# Shaping a minibinder for a nucleotidyltransferase domain

The surface this binder covers is largely hydrophobic, with charged residues scattered among its aromatic and aliphatic side chains. It spans helices, strands and loops of a bacterial polymerase beta nucleotidyltransferase domain-containing protein. Every structure and binding effect described here is computed rather than measured.

Target: MKGSQAKILEKSRPQTSVLDYSREELVALLREKLAAHPDVVQAFLHGSVAGGRAGAWSDLDLIIVARTAEPFIERARAFFNILEIGIPADILVYTPDEFAAMRALTTGFWKGFRENHIQLV

Starting minibinder, 89 residues: MIQELLEFIEEEAQNPYKSLIGFVKDLRGEDPYVSSYDEEVYNNLVDKYEEVVKSMPKETIIEELKKFREETINPLAKSVVDVMIEDLQ

Structure prediction before any mutation:
Amino acid sequence: MKGSQAKILEKSRPQTSVLDYSREELVALLREKLAAHPDVVQAFLHGSVAGGRAGAWSDLDLIIVARTAEPFIERARAFFNILEIGIPADILVYTPDEFAAMRALTTGFWKGFRENHIQLV
Amino acid sequence: MIQELLEFIEEEAQNPYKSLIGFVKDLRGEDPYVSSYDEEVYNNLVDKYEEVVKSMPKETIIEELKKFREETINPLAKSVVDVMIEDLQ
């Protein structure tokens, strides 16, 4: 962009959006990125994208079930290759035992997950 | 007062809020990245933690955090109390 630091852009837009893809295309892209991770046992897309309520700025909401010795807070870092798709992602990684306990919870988040997700792995 | 903190952690960790993950990152000196919709939970957690730290000997706080850590099944709740223990040591 030539010109002034002070100029006001008429409109900003996301660089890449979930709305740029069909659901089938998103699933294929996500499966490709997850295939690099042999420790993954299950993986799910959930949230607004899985529920058909996505807007242009929606994140990819992912739950990954993997065998790992890493502390919970550190686990998502291994999956940052998913961000190469160009869409922000919320990545939660549980071990199989943890996921079994968490998915049984009756809270709104886990109820929403059980009602509406797309299994990727 | 510490009971109120622990109940808040247990309840909020059932929803894996970005605010709790942000809190852990904040105490580690990392970028917490907390969106505006998670800000209330984040601020409430910070306020409750600071209140406890001001009101009790740190050794007592650590003892209660360790007890809670062994009782909870939720890995996010464990991560929150682990970083609090690290912060107090």

At the start, binder residues Q14, N15 and P16 lie along the target's L105, T107, F109 and W110. Binder I21 and V24 rest on target I73, while binder P75 and L76 meet target F72. Salt bridges join binder K18 to target D90 and binder R28 to target E74.

Each mutant is built on the baseline, the best design so far, and compared with it. All substitutions are in the binder.

## 1. I21Y and I73G

The I21Y and I73G mutant is predicted to bind less strongly than the baseline. Binder Y21 keeps target I73 and also reaches target F72 and L92, but binder G73 gives up the packing against target A101. That loss, or a more flexible loop, may outweigh the tyrosine's reach.

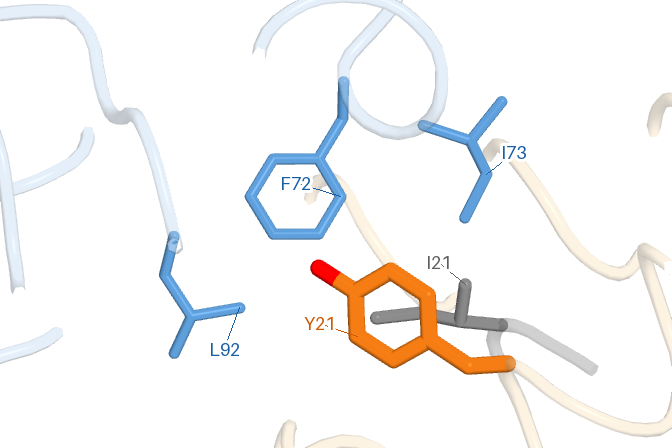
I21Y beside target F72, I73 and L92, with the old side chain gray, the new one orange and target residues blue. The close-ups each come from a single predicted structure, whose polar contacts are dashed; some don't hold up in repeat predictions, and the text doesn't count them.

## 2. P75L and L76E

In the model, P75L with L76E seems highly unfavorable to binding. Binder P75 normally nestles among target F72, Y94, E98 and M102, with binder L76 also against that phenylalanine. The mutant has no reliable bound structure, so its contacts cannot be read.

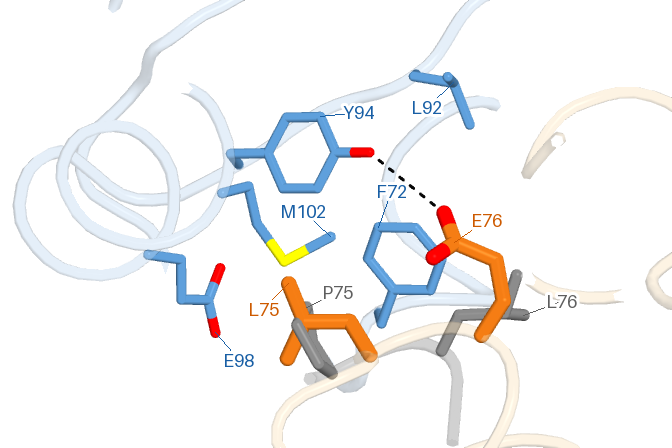
P75L and L76E with target F72, L92, Y94, E98 and M102.

## 3. R28M and P75A

Under R28M and P75A, the interaction is expected to be strongly disfavored. Binder M28 trades the salt bridge to target E74 for packing on target I73. Binder A75 retains only target F72, which suggests that alanine underfills the proline's site. Binder K25 also comes close to the similarly charged target R77.

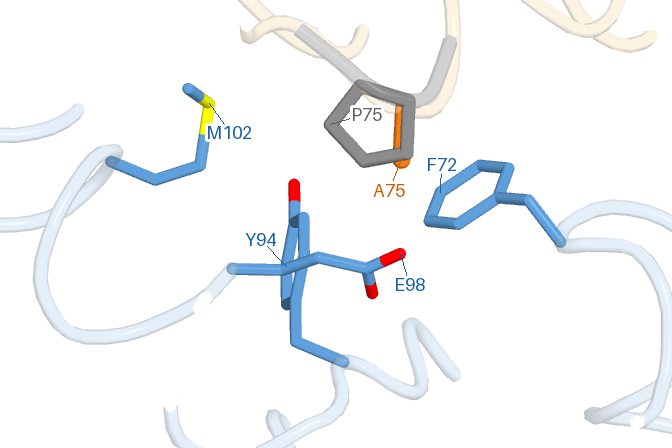
P75A with target F72, Y94, E98 and M102.

## 4. R28N and I73L

With R28N and I73L in place, predicted binding is weaker than for the baseline. Binder L73 meets target A101 as isoleucine does, but binder N28 loses the bridge to target E74, and binder I21 slips off target I73. Those losses may explain the decline.

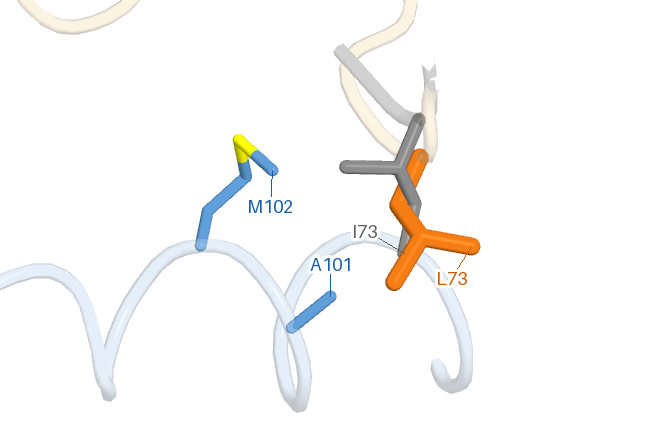
I73L with target A101 and M102.

## 5. I21M and E30Y

Carrying I21M and E30Y, the binder forms a modelled interaction that roughly matches the baseline's. Binder position 21 switches from target I73 to F72. Binder E30 has no steady partner, whereas Y30 lies against target I73 and E74 and hydrogen bonds to the latter. The extra contacts bring no clear advantage, and the starting design remains the baseline.

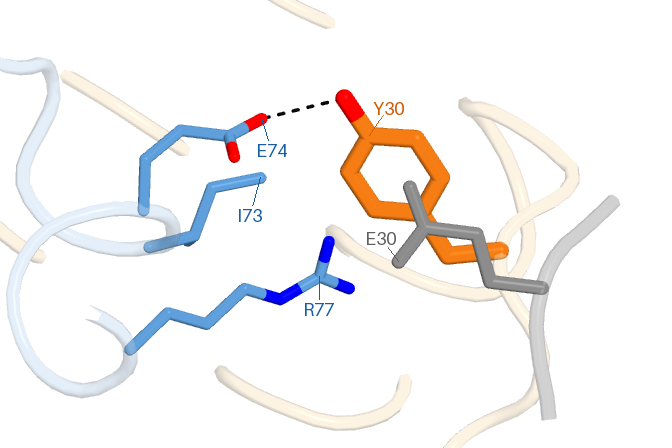
E30Y with target I73, E74 and R77.

## 6. Q14L and I21L

Q14L and I21L leave the binder's predicted hold looser. Both leucines keep their predecessors' partners, and binder L14 adds a backbone hydrogen bond to target T107. Further contacts appear elsewhere, so the contacts do not explain this result.

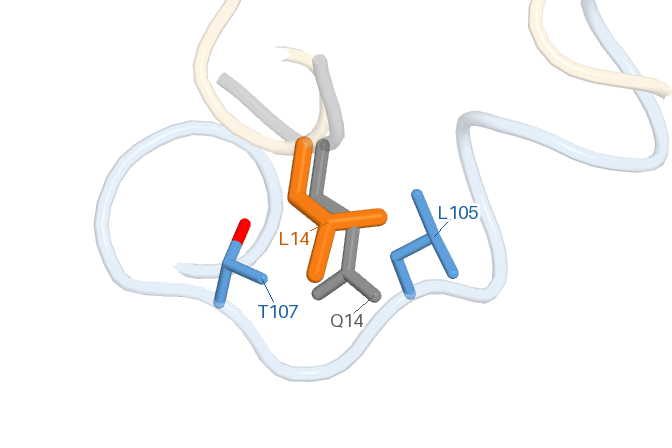
Q14L with target L105 and T107.

## 7. P16L and P75L

The P16L and P75L mutant is computed to bind far less strongly than the baseline, with no dependable placement on the target. It replaces the binder proline on target L92 and F109 as well as the one beside target F72 and Y94. Leucine is hydrophobic too, so ring shape or backbone rigidity may be what is missing.

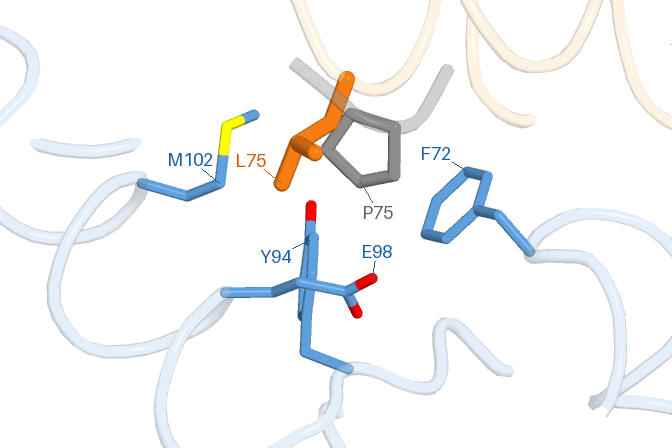
P75L with target F72, Y94, E98 and M102.

## 8. V24I and P75N

Placed in the baseline, V24I and P75N appear very unfavorable to predicted binding. The first slightly enlarges a side chain resting on target I73, and the second puts a polar amide where proline meets the target's aromatic rings. No trustworthy pose emerges, though the earlier mutants cast suspicion on binder position 75.

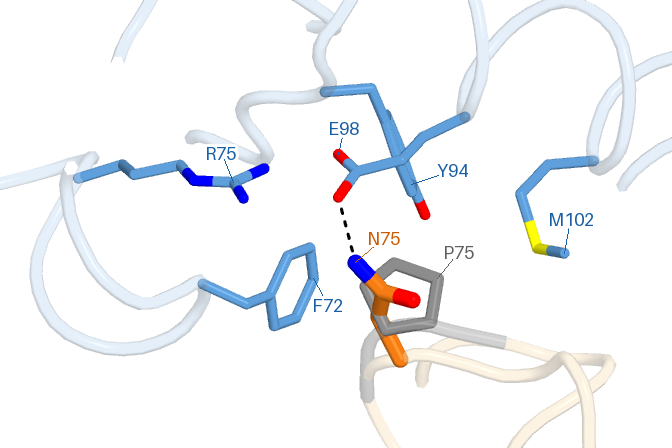
P75N with target F72, R75, Y94, E98 and M102.

## 9. E30R and S79D

Under E30R and S79D, the interaction is predicted to be favored. Binder R30 gives a previously idle position a salt bridge to target E74, despite lying near target R77. Where binder S79 only grazes the surface, D79 packs against target P71 and F72 and hydrogen bonds to the backbone of target F72 and I73.

Aspartate suits the exposed backbone NH groups at the start of a helix, a plausible source of the gain, although either substitution could contribute. Both are carried forward.

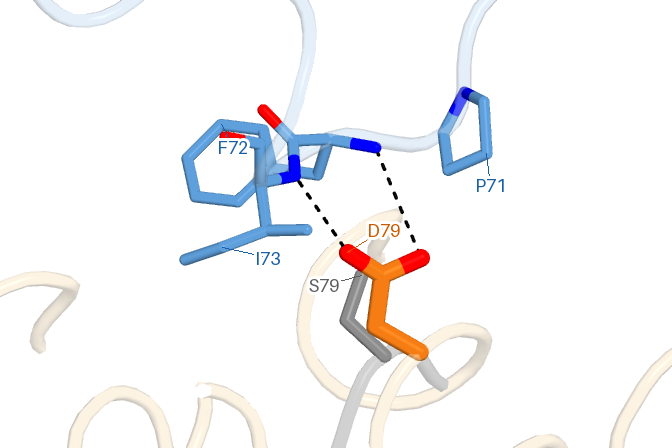
S79D with target P71, F72 and I73.

## 10. Q14N and V24A

With Q14N and V24A, computed binding is weaker than for the new baseline. Binder N14 exchanges packing on target T107 for a backbone hydrogen bond, and binder A24 hardly reaches target I73. Binder I73 also leaves target E98 and A101. Salt bridges from binder K18 and R28, absent in this baseline, return but apparently cannot offset the lost packing.

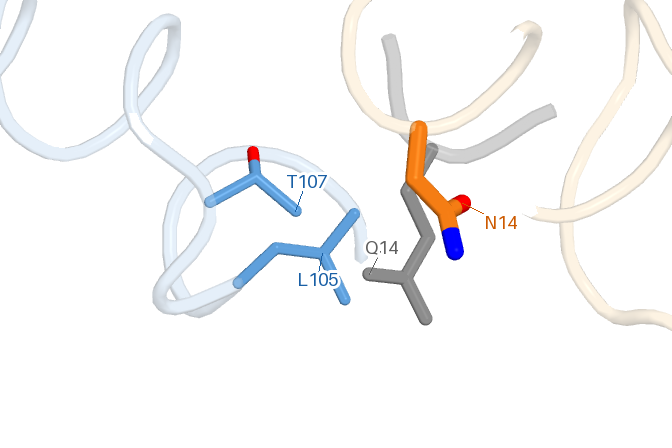
Q14N with target L105 and T107.

## 11. R28Q and D79Y

Carrying R28Q and D79Y, the binder is expected to interact far more weakly. Binder R28 only brushes the target in this baseline, so its lost contact seems minor. Binder Y79 still packs against the target but lacks aspartate's hydrogen bonds to the backbone, probably the greater cost.

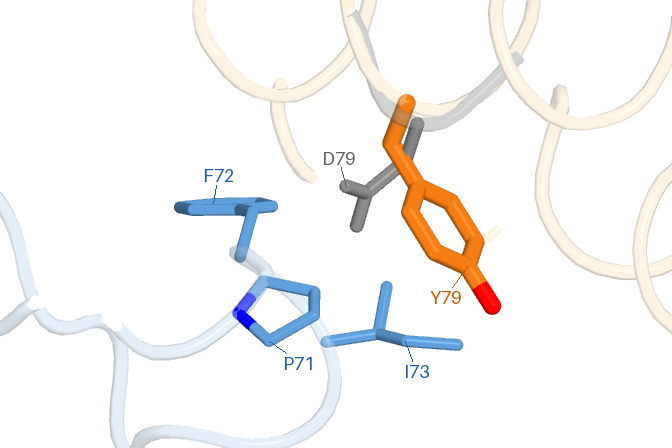
D79Y with target P71, F72 and I73.

## 12. N15E and L76F

N15E and L76F leave the modelled hold much looser. Binder N15 sits against target F109, while E15 merely skims it and its neighbors. Binder F76 still meets target F72. A poorly placed charge or excess bulk could be responsible.

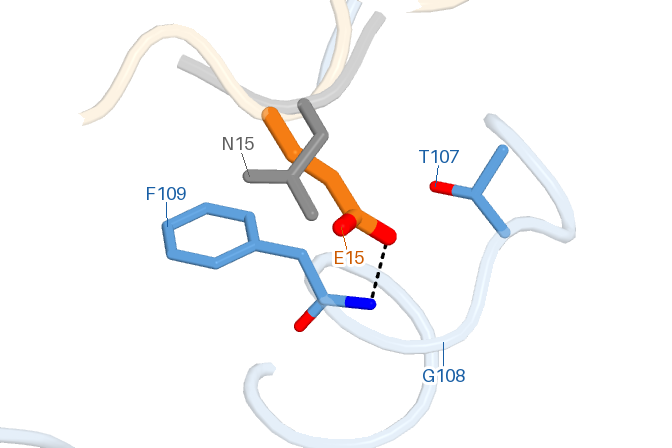
N15E with target T107, G108 and F109.

## 13. Q14N and K25A

The Q14N and K25A mutant is predicted to bind more strongly than the baseline. Both shorter side chains surrender packing, binder N14 on target T107 and binder A25 on target I73. Their neighbors gain, however: binder N15 makes a backbone hydrogen bond to target T107, binder K18 pairs with target D90, and binder I21 reaches target F72.

Both substitutions join the baseline. Q14N also appears in mutant 10, so the contrast suggests that alanine is better accommodated at binder position 25 than at 24.

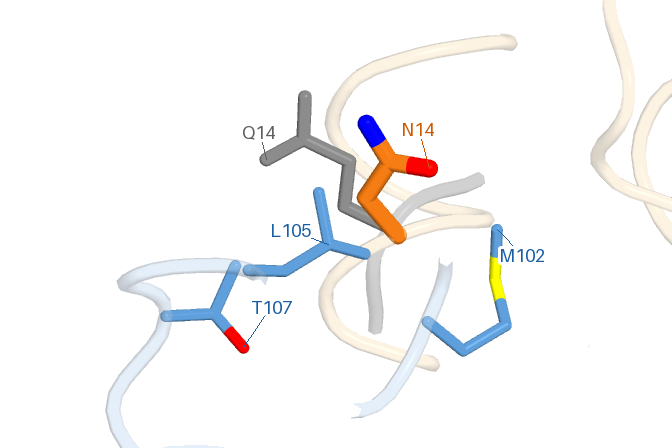
Q14N with target M102, L105 and T107.

## 14. I73L and D79V

I73L with D79V looks highly unfavorable to modelled binding. Binder L73 keeps target A101 but loses target E98. Binder V79 scarcely touches target F72, and its side chain cannot accept hydrogen bonds, again pointing to the value of aspartate.

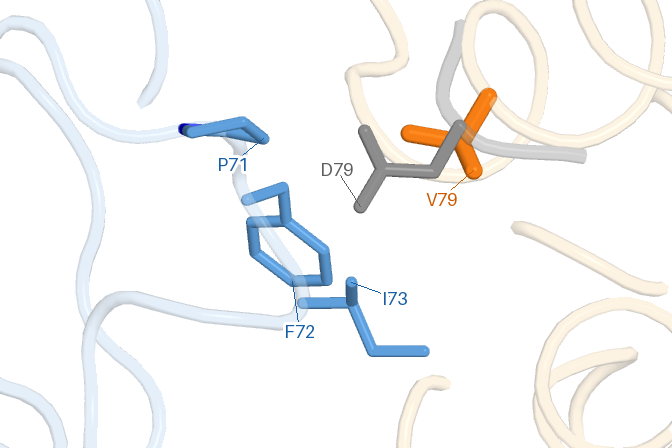
D79V with target P71, F72 and I73.

## 15. P16G and S35A

Under P16G and S35A, binding is predicted to be heavily disfavored. Binder G16 loses most of proline's contact with target F109. Binder A35 lacks serine's hydroxyl and bonds to target D90 through the backbone instead. The binder also shifts on the target, perhaps because glycine loosens its loop.

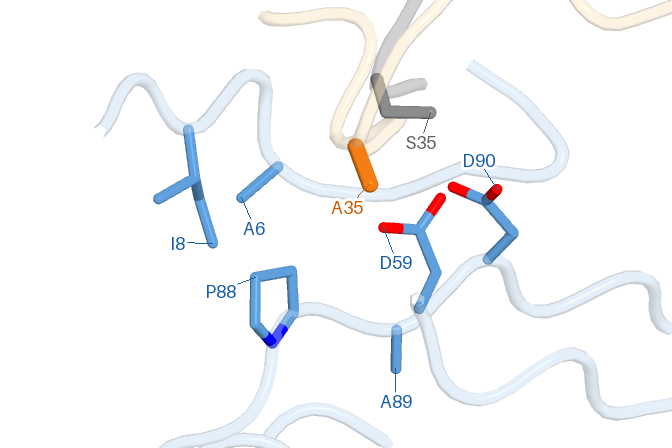
S35A with target D59, P88, A89 and D90 among the surrounding residues.

## 16. N15D and L76K

With N15D and L76K in place, expected binding is far weaker. Binder D15 loses the backbone hydrogen bond to target T107, and the bridge from binder K18 to target D90 disappears. Binder K76 stays on target F72, but its charge may suit that hydrophobic spot poorly.

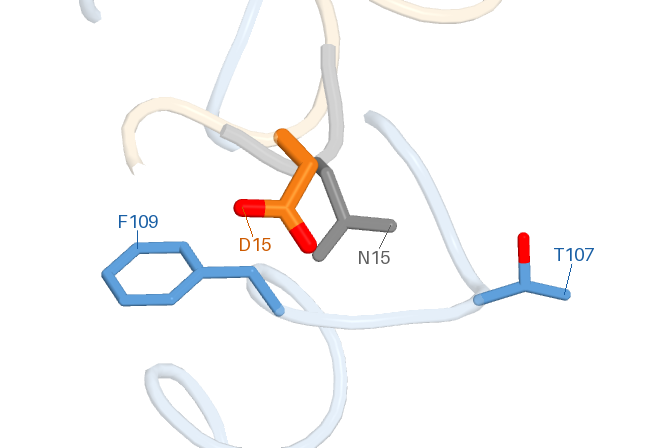
N15D with target T107 and F109.

## 17. N14Y and S35Y

Carrying N14Y and S35Y, the binder forms a weaker predicted interaction. Binder Y14 adds packing on target M102, while binder Y35 abandons the hydrogen bond to target D90 and rests on target I73. Target D90 loses binder K18 too, so the new packing may not repay the missing polar contacts.

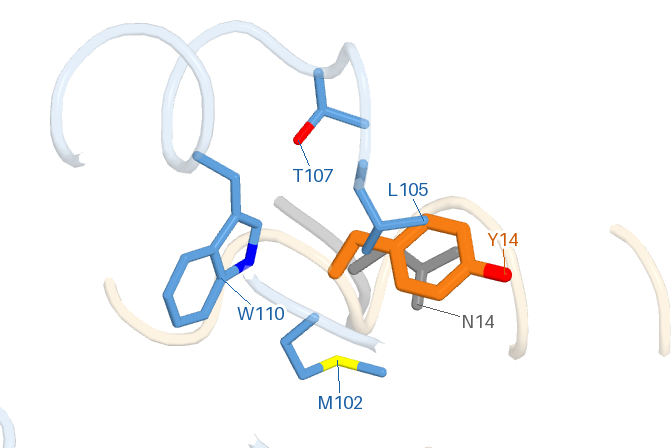
N14Y with target M102, L105, T107 and W110.

## 18. A25V and D79E

A25V and D79E leave the computed hold far looser. Binder V25, like alanine, only grazes target I73. Binder E79 preserves the charge and the bond to the backbone of target I73, but loses the one to target F72. Side-chain length therefore seems to matter here.

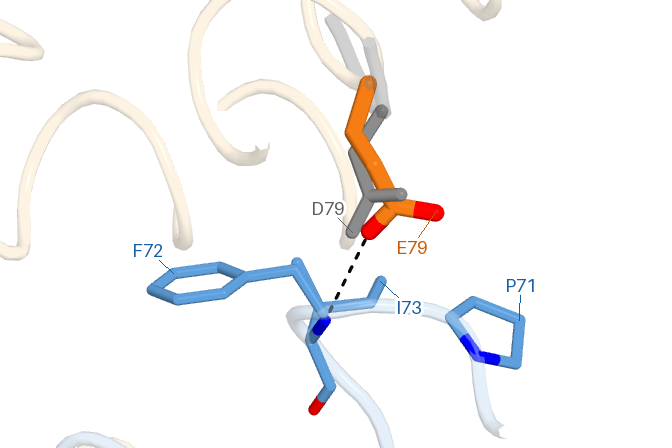
D79E with target P71, F72 and I73.

## 19. I21M and P75W

The I21M and P75W mutant is predicted to bind far less strongly, and no convincing complex forms. Binder I21 normally covers target F72 and I73, but methionine is tolerated there in mutant 5. The likelier problem is tryptophan's bulk in the proline's site among target F72, Y94 and E98.

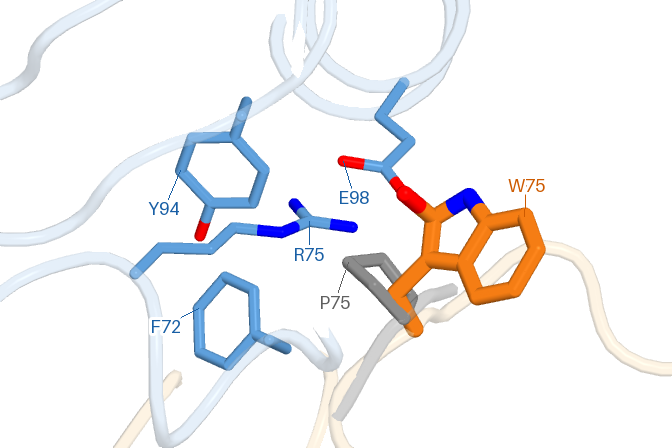
P75W with target F72, R75, Y94 and E98.

## What this target wants

The best design is mutant 13, which carries Q14N, K25A, E30R and S79D. It is predicted to bind far better than the start, with a confidently modelled interface.

Final sequence: MIQELLEFIEEEANNPYKSLIGFVADLRGRDPYVSSYDEEVYNNLVDKYEEVVKSMPKETIIEELKKFREETINPLAKDVVDVMIEDLQ

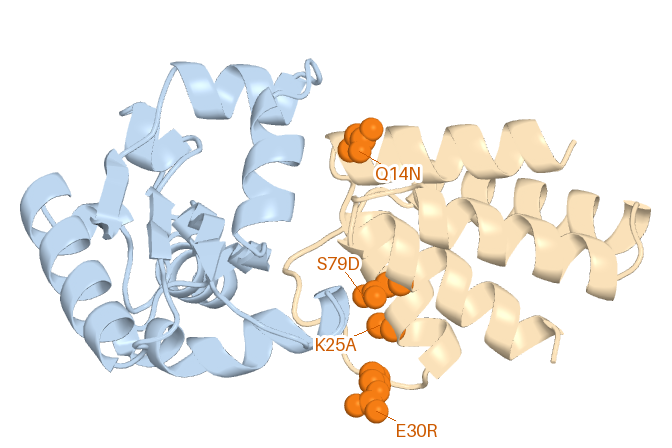
The final complex, with the target pale blue, the binder pale orange and side chains that differ from the start as orange spheres.

The predictions favor a close fit around target F72 and I73: proline at binder position 75, leucine at 76, medium-sized hydrophobic side chains at 21 and 24, and aspartate at 79 to engage the target's backbone. Every mutant that replaces binder P75 or D79 fares far worse, although each also carries another substitution.

Along the target's L105 to W110 stretch, the models favor asparagines at binder positions 14 and 15, followed by proline at 16. The target's acids suit complementary partners, with binder K18 and S35 at target D90 and binder R30 at target E74. Binder I73 is best kept against target E98 and A101, while binder position 25 can be small.

The predictions argue against replacing the interface prolines, placing an acid at binder position 15, introducing charge or bulk at binder position 76, and trading well-placed polar contacts for extra packing.